Side-chain changes in a minibinder against a YpoC-like domain

The starting design was a helical minibinder of 76 residues, modelled against a YpoC-like domain-containing protein from Bacillales. Its third and fourth helices lay across two helical stretches of the target, making a largely hydrophobic contact with salt bridges along one side. Every structure and outcome described here was computed, and none rests on a binding measurement.

Target sequence: MTGVLTIPVTEQLCHTLFYKKEDSLAVKEECLSVYHPLPPLLYEAAFYNGIPAIRPWENSENCILALMKEWAGQKHQLDRHFSNRDQKAAAEPMKVSIGIFLQLLYWANNKPVNLQSDPGYLAIKPVNLNERLNFILVRPASYHSYIQLSELMSEMEKQYMKMLALDKMKKKRLEN

Starting binder sequence: SEIERRFLELSTEPQAERFRRLVRESKTSLKAHDDILVLVGEVMLENEGDKEKAEFVDRAFSYFKRRFIQFMVENN

This is the structural model for those sequences.
């Protein structure tokens, strides 16, 4: 039988958009050994608590492709909410989508998400990341934040796919 | 489609062969859609130095990502 774990939030995951220090994540035990893209930051929560689990940032290809799939689903919902001018309904999908972006960003750089760190030091990142991310975090449910997030996602997805293609070309040459 | 035809024109023959196979597989396989995006990444790298080609490959990436989304919606 698969049980449920309650994982406390650590300082690295504290941000008013996501979690307060006293919050916890409820996680099915099977998710610790079998990758699941939701909820956002689940593997970081396990990692920062010293709980044994998979580490998507250490073997990220399938995990990141699953994040891109999840973003596509969130984007479909968000397009609908904003076309209906329903900013209140967009709030939760935007929160999830920002979490997906942070995971994509950090895992592409082989790092767990750390909301206390400066993402400007990451090697692979969108242009002007700090300013653009700060814009989103101030008004996360706004249409303009959604447009900015969509642009950040597209840039990161393209950079990641190019990085994967280059890595596969290098592996092919080394095997010869 | 027009985008697929133009994408094949930028592709090497091995890439074109892979692309045709992946397009066939993409009718039933989510993995094939992911593999198409990786292939587009290869073509992006090869064309970064040519502004017109890079802009087209950027549009091709968006096109194949939209088809990926469509597949997920239809095969929920």
């Amino acid at each position: 039988m698969t049980g449920v774990l309650t994982i406390p939030v650590t300082e690295q995951l504290c941000h008013t958009l996501f979690y307060k220090k006293e919050d916890s994540l409820a996680v099915k035990e099977e998710c610790l050994s079998v990758y699941h893209p939701l909820p956002p930051l689940l593997y970081e929560a396990a990692f920062y608590n010293g709980i044994p689990a998979i580490r998507p940032w250490e073997n990220s290809e399938n995990c990141i492709l699953a994040l891109m799939k999840e973003w596509a689903g969130q984007k479909h919902q968000l397009d609908r909410h904003f076309s209906n001018r329903d900013q209140k309904a967009a709030a939760e999908p935007m929160k999830v989508s920002i979490g997906i972006f942070l995971q994509l960003l950090y895992w592409a750089n082989n790092k767990p998400v750390n909301l206390q760190s400066d993402p400007g030091y990451l090697a692979i990142k969108p242009v002007n990341l700090n300013e653009r991310l700060n814009f989103i975090l101030v008004r996360p449910a706004s249409y303009h934040s959604y447009i900015q997030l969509s642009e950040l996602m597209s840039e990161m997805e393209k950079q990641y796919m190019k990085m994967l293609a280059l890595d596969k070309m290098k592996k092919k040459r080394l095997e010869n | 489609s027009e985008i697929e035809r133009r994408f094949l024109e930028l592709s090497t023959e091995p890439q074109a062969e892979r692309f045709r196979r992946l397009v066939r597989e993409s009718k039933t396989s989510l993995k094939a859609h992911d593999d198409i995006l990786v292939l587009v990444g290869e073509v992006m790298l090869e064309n970064e130095g040519d502004k017109e080609k890079a802009e087209f490959v950027d549009r091709a990436f968006s096109y194949f990502k939209r088809r990926f989304i469509q597949f997920m919606v239809e095969n929920n």

On binder helix 3, D34 touched target L65, while L37, V38, E42, M44 and L45 ran along the target helix from K158 to K168. On helix 4, F61 rested against target E157, K158 and M161, with I69 and M72 reaching target A72 and K69, respectively. Salt bridges joined binder E48 to target K162, binder D58 to target K158, and binder K65 to target E157. Each step made one change to the running best, which was initially this design.

The first step changed V to L at position 57, in helix 4, and the predicted effect was large and positive. Neither side chain kept a steady contact with the target, and the only difference at the interface was that binder E42 stopped touching target A165, so the contacts do not explain the gain. Leucine generally suits a helix better than the beta-branched valine, and it may have steadied helix 4 or filled out the binder's own packing. L57 was carried forward.

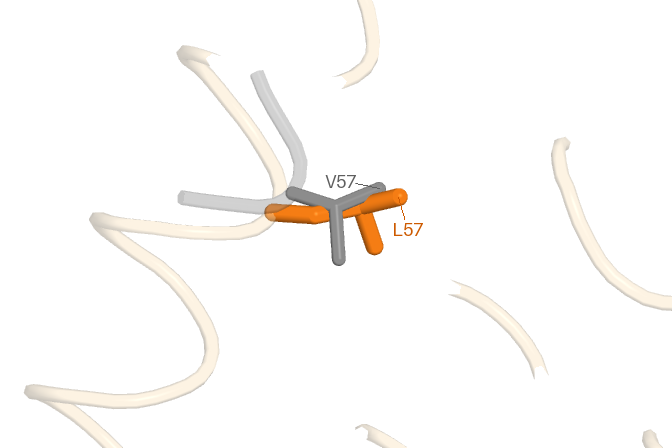
V to L at binder position 57, with the old side chain in gray and the new one in orange; target residues, blue in close-ups, are too distant to be drawn here. In every panel, a dashed line is a polar contact in that particular model; the text goes by what most predictions agree on, which may be fewer bonds.

Changing K to E at position 31, in helix 3, had a negative predicted effect. The lysine had sat near target K168, a charge of the same sign, and the glutamate removed that pairing without finding a lasting partner. Binder L30 and V73 picked up target K69 and H76, but binder V38 lost target L164 and binder K65 lost target M68. The rearranged packing may have cost more than the relief of repulsion was worth. The running best kept K31.

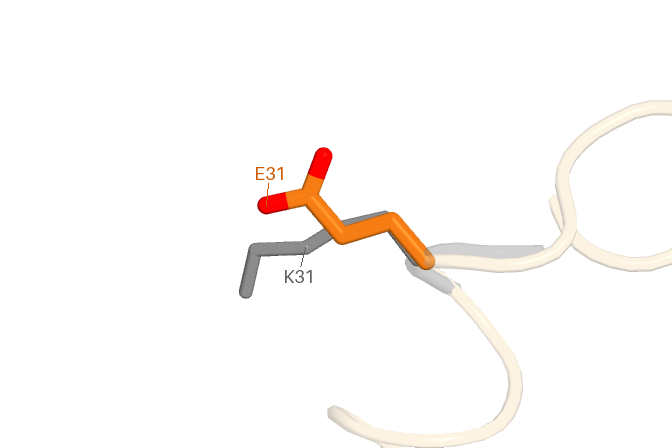
K to E at binder position 31, with the old binder laid onto the new pose and no target residue near enough to draw.

Next came D to E at position 58, in helix 4, for which the predicted effect was strongly negative. The aspartate had formed a salt bridge with target K158, whereas the glutamate variant could not be placed on the target with confidence. Because the charge was the same, the result suggests that the length and geometry of this side chain mattered, with little tolerance for an extra methylene group. D58 stayed.

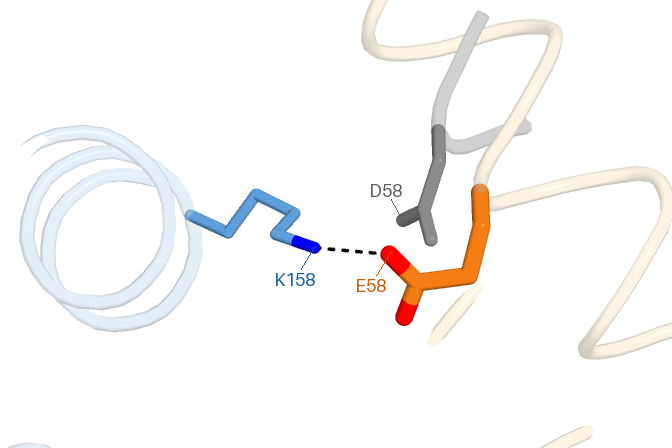
D to E at binder position 58, shown with target K158.

The predicted effect of L to A at position 45, in helix 3, was also strongly negative. The leucine had lain against target K162 and L166, and with alanine there was no reliable model of the complex. A leucine can cover both another leucine and the hydrocarbon stem of a lysine, and a lone methyl group probably left that patch bare. The change was dropped.

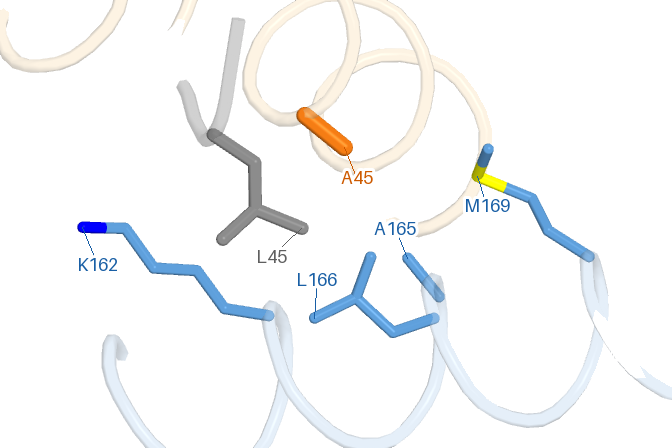
L to A at binder position 45, shown with target K162, A165, L166 and M169.

The following step changed D to Y at position 58, with a large negative predicted effect. Tyrosine took away the charge that had paired with target K158 and added a bulky ring, and the binder's placement again became uncertain. Together with the glutamate result, this pointed to a preference for a short acidic side chain here. The running best retained its aspartate.

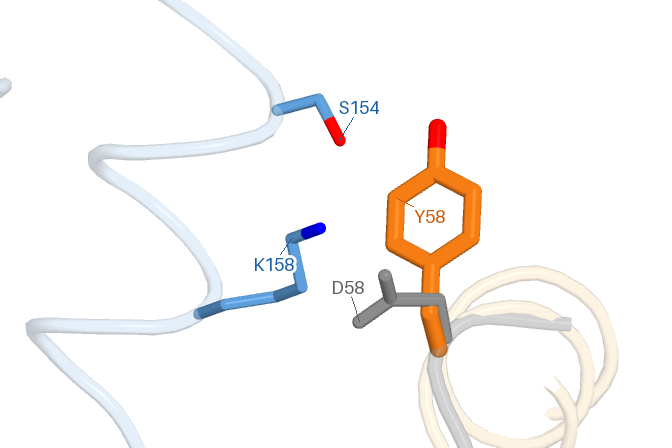
D to Y at binder position 58, with the variant laid onto the earlier pose beside target S154 and K158.

For M to I at position 72, late in helix 4, the predicted effect was negative. The methionine had rested on target K69, and the isoleucine touched both K69 and A72. Elsewhere, binder L30 gained target L65, binder V38 gained target M161, and binder K31 formed a salt bridge with target E61, while binder M44 lost target K158 and binder K65 lost target M68. The added contacts did not make a better design, perhaps because the stiffer, branched side chain altered how the helices were seated. M72 was kept.

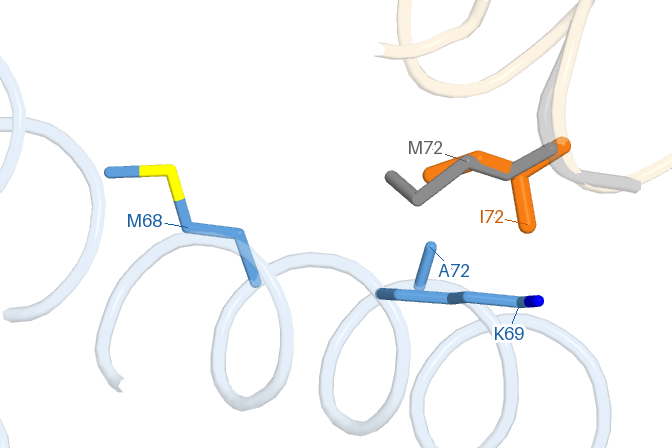
M to I at binder position 72, with the old binder laid onto the new pose and target M68, K69 and A72 drawn.

With L to M at position 37, in helix 3, the predicted effect was roughly neutral. Both side chains lay against target M161, and the other contacts were unchanged. Methionine is hydrophobic and close to leucine in volume, so it plausibly filled the same space. With no clear advantage to the change, L37 remained in the running best.

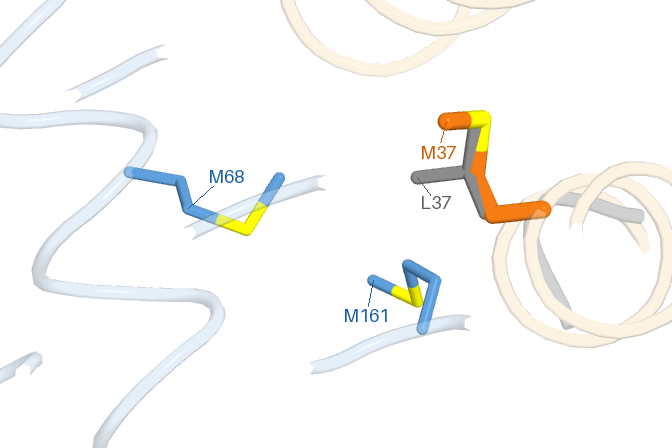
L to M at binder position 37, shown with target M68 and M161.

A change of R to E at position 18, in helix 2, gave a positive predicted effect. The arginine had made no lasting contact with the target, but the glutamate formed a salt bridge with target K168, and binder K31 was no longer close to that lysine. This target helix carries several lysines, so an acidic partner at its edge probably improved the match of charges. Unlike the earlier glutamate at position 31, this one gave K168 a partner. E18 joined L57 in the running best.

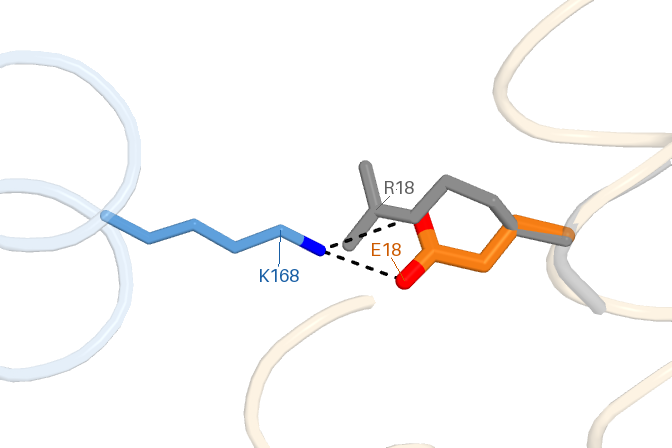
R to E at binder position 18, shown with target K168.

The next change, G to D at position 41 in helix 3, was strongly negative in its predicted effect. The glycine had only grazed target M161, K162 and A165, and the aspartate variant had no dependable bound arrangement. Although a lysine lay nearby, the likely reading is that the two helices approached too closely here to admit a charged side chain. A residue with little contact can still matter by leaving room, and G41 was retained.

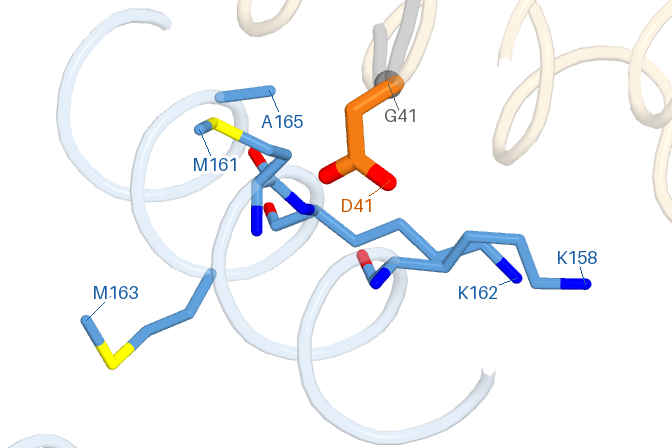
G to D at binder position 41, with the variant laid onto the earlier pose among target K158, M161, K162, M163 and A165.

Changing F to M at position 68, in helix 4, produced a large positive predicted effect. The phenylalanine had touched target L65, while the methionine reached both L65 and the target's own M68. Binder M72 also came into contact with target L65. A flexible, unbranched chain probably followed this hydrophobic surface better than a rigid ring and let its neighbour settle in. The running best now carried E18, L57 and M68.

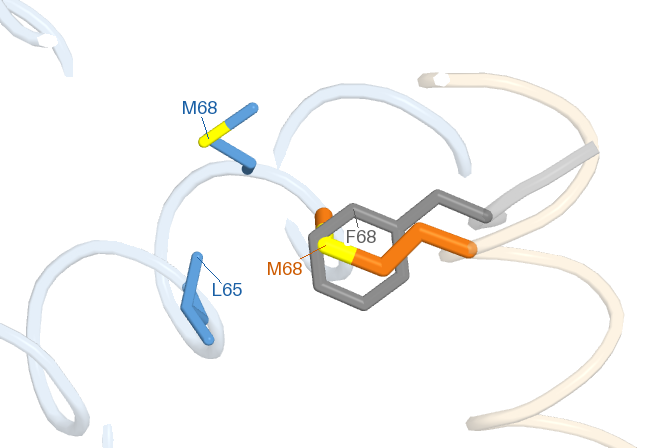
F to M at binder position 68, shown with target L65 and M68.

One residue along, I to M at position 69 had a large negative predicted effect. In the running best the isoleucine spanned target K69 and A72, but the methionine held only A72. Binder M72 gained target A72, yet binder M68 and M72 both lost target L65, and binder K65 lost target M68. The compact isoleucine seems to have positioned this end of helix 4 so that its neighbours could pack. I69 stayed.

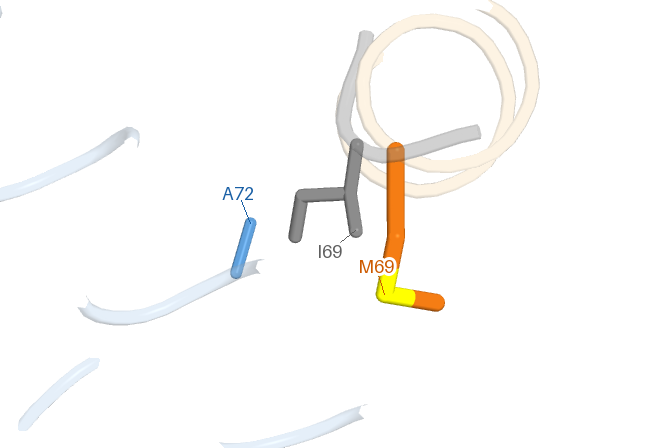
I to M at binder position 69, with the old binder laid onto the new pose next to target A72.

The predicted effect was strongly negative for M to D at position 44, in helix 3. The methionine had lain along target K158 and K162, and the aspartate exchanged that packing for a salt bridge with K162. Binder K31 also paired with target E61 and binder L45 reached target A165, but binder K65 lost target M68, and binder M68 and M72 lost target L65. The lysines apparently served as a hydrophobic surface here, their charges having already been met by binder D58 and E48. The change was not kept.

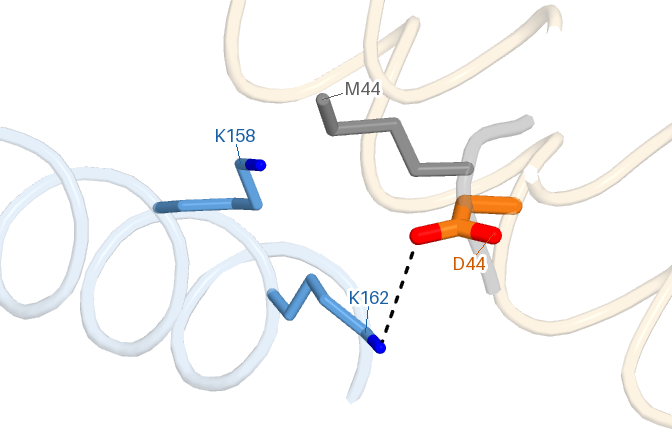
M to D at binder position 44, shown with target K158 and K162.

A step from M to L at position 72 came out with a negative predicted effect. The methionine by now touched target L65 and K69, and the leucine kept only K69. Since both branched replacements had fared worse, the reach and flexibility of methionine were probably what suited this position. The running best was unchanged.

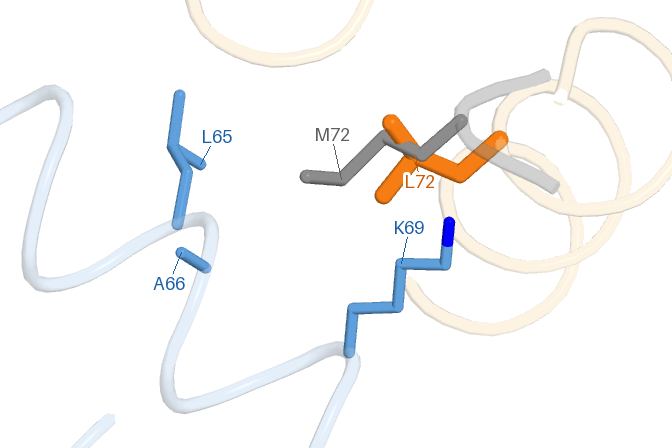
M to L at binder position 72, shown with target L65, A66 and K69.

For L to V at position 37, the predicted effect was large and negative. The valine still touched target M161, as the leucine had, so the contacts alone do not account for the loss. Being shorter and less favourable in a helix, valine may have filled the space poorly compared with either leucine or methionine. L37 was retained.

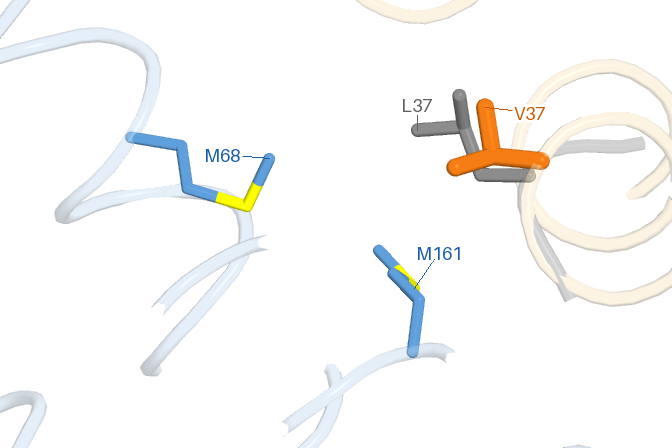
L to V at binder position 37, shown with target M68 and M161.

Changing K to A at position 65, in helix 4, brought a strongly negative predicted effect. The lysine had packed against target M68 and E157 and formed a salt bridge with the latter; the alanine had no steady contact, and the binder shifted on the target. Binder E18 switched from target K168 to K172, binder D34 left target L65 to pair with K168, binder V38 met K168, and binder L37 lost target M161. The lysine, which linked both helical stretches of the target, probably helped hold the binder in register. It stayed in the running best.

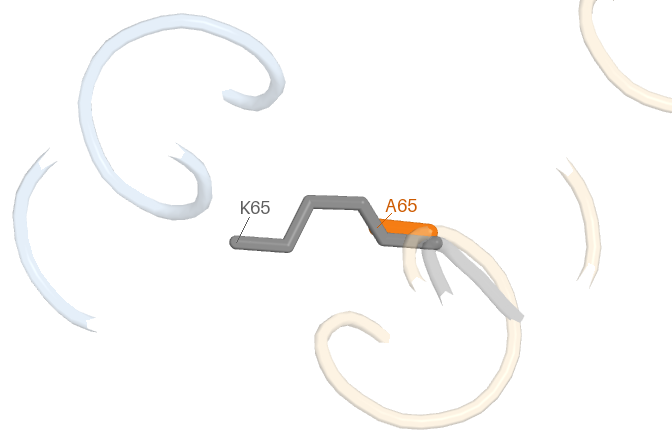
K to A at binder position 65, with the old binder laid onto the new pose and no target residue within drawing distance.

The change of L to W at position 37 had a large negative predicted effect. Where the leucine had touched target M161, the tryptophan also reached target M68 and E157, but binder M68 lost its contact with target M68. The large ring may have crowded out packing that helix 4 already supplied. Across the variants at this position, a hydrophobic side chain of medium size appeared to fit best, and the leucine was kept.

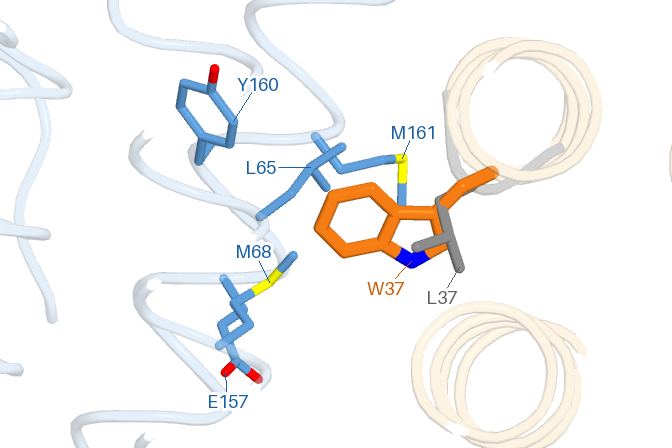
L to W at binder position 37, shown with target L65, M68, E157, Y160 and M161.

The best design overall combined V to L at position 57, R to E at position 18 and F to M at position 68. It was predicted to be far better than the starting design, and its interface was modelled with confidence.

Final binder sequence: SEIERRFLELSTEPQAEEFRRLVRESKTSLKAHDDILVLVGEVMLENEGDKEKAEFLDRAFSYFKRRMIQFMVENN

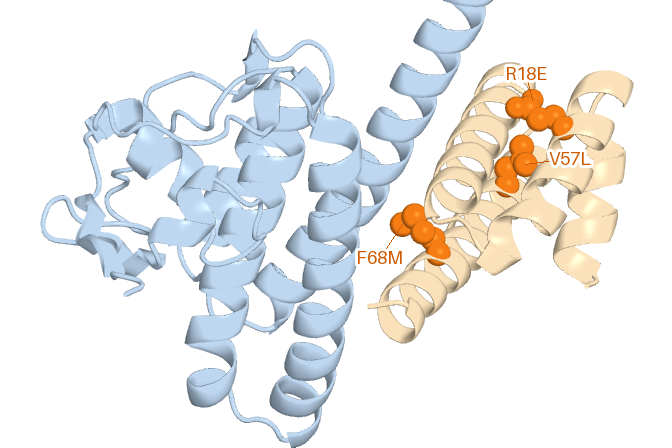
The whole final complex, with the target in pale blue, the binder in pale orange and the side chains that differ from the start as orange spheres.

Against this target, the predictions favor a pair of helices with closely fitted hydrophobic side chains. On binder helix 3, that means leucine or methionine at 37 against target M161, glycine at 41 where the helices come close, methionine at 44 along target K158 and K162, and leucine at 45 against target K162 and L166. On helix 4, they favor flexible methionines at 68 and 72 around target L65, with isoleucine at 69 against target K69 and A72, and leucine at 57 away from the contact surface. Binder V38 and F61 also packed in the modelled interface, but neither was varied.

Around that packing, the predictions favor aspartate at binder position 58 for target K158, lysine at 65 for target E157 and glutamate at 18 for target K168, alongside the unvaried E48 for target K162. They disfavor aspartate at 41 or 44, glutamate at 31, alanine at 45 or 65, larger residues at 58, methionine at 69, branched residues at 72, and a smaller or much bulkier residue at 37. Extra contacts and salt bridges were not predicted to help when they came at the expense of existing packing.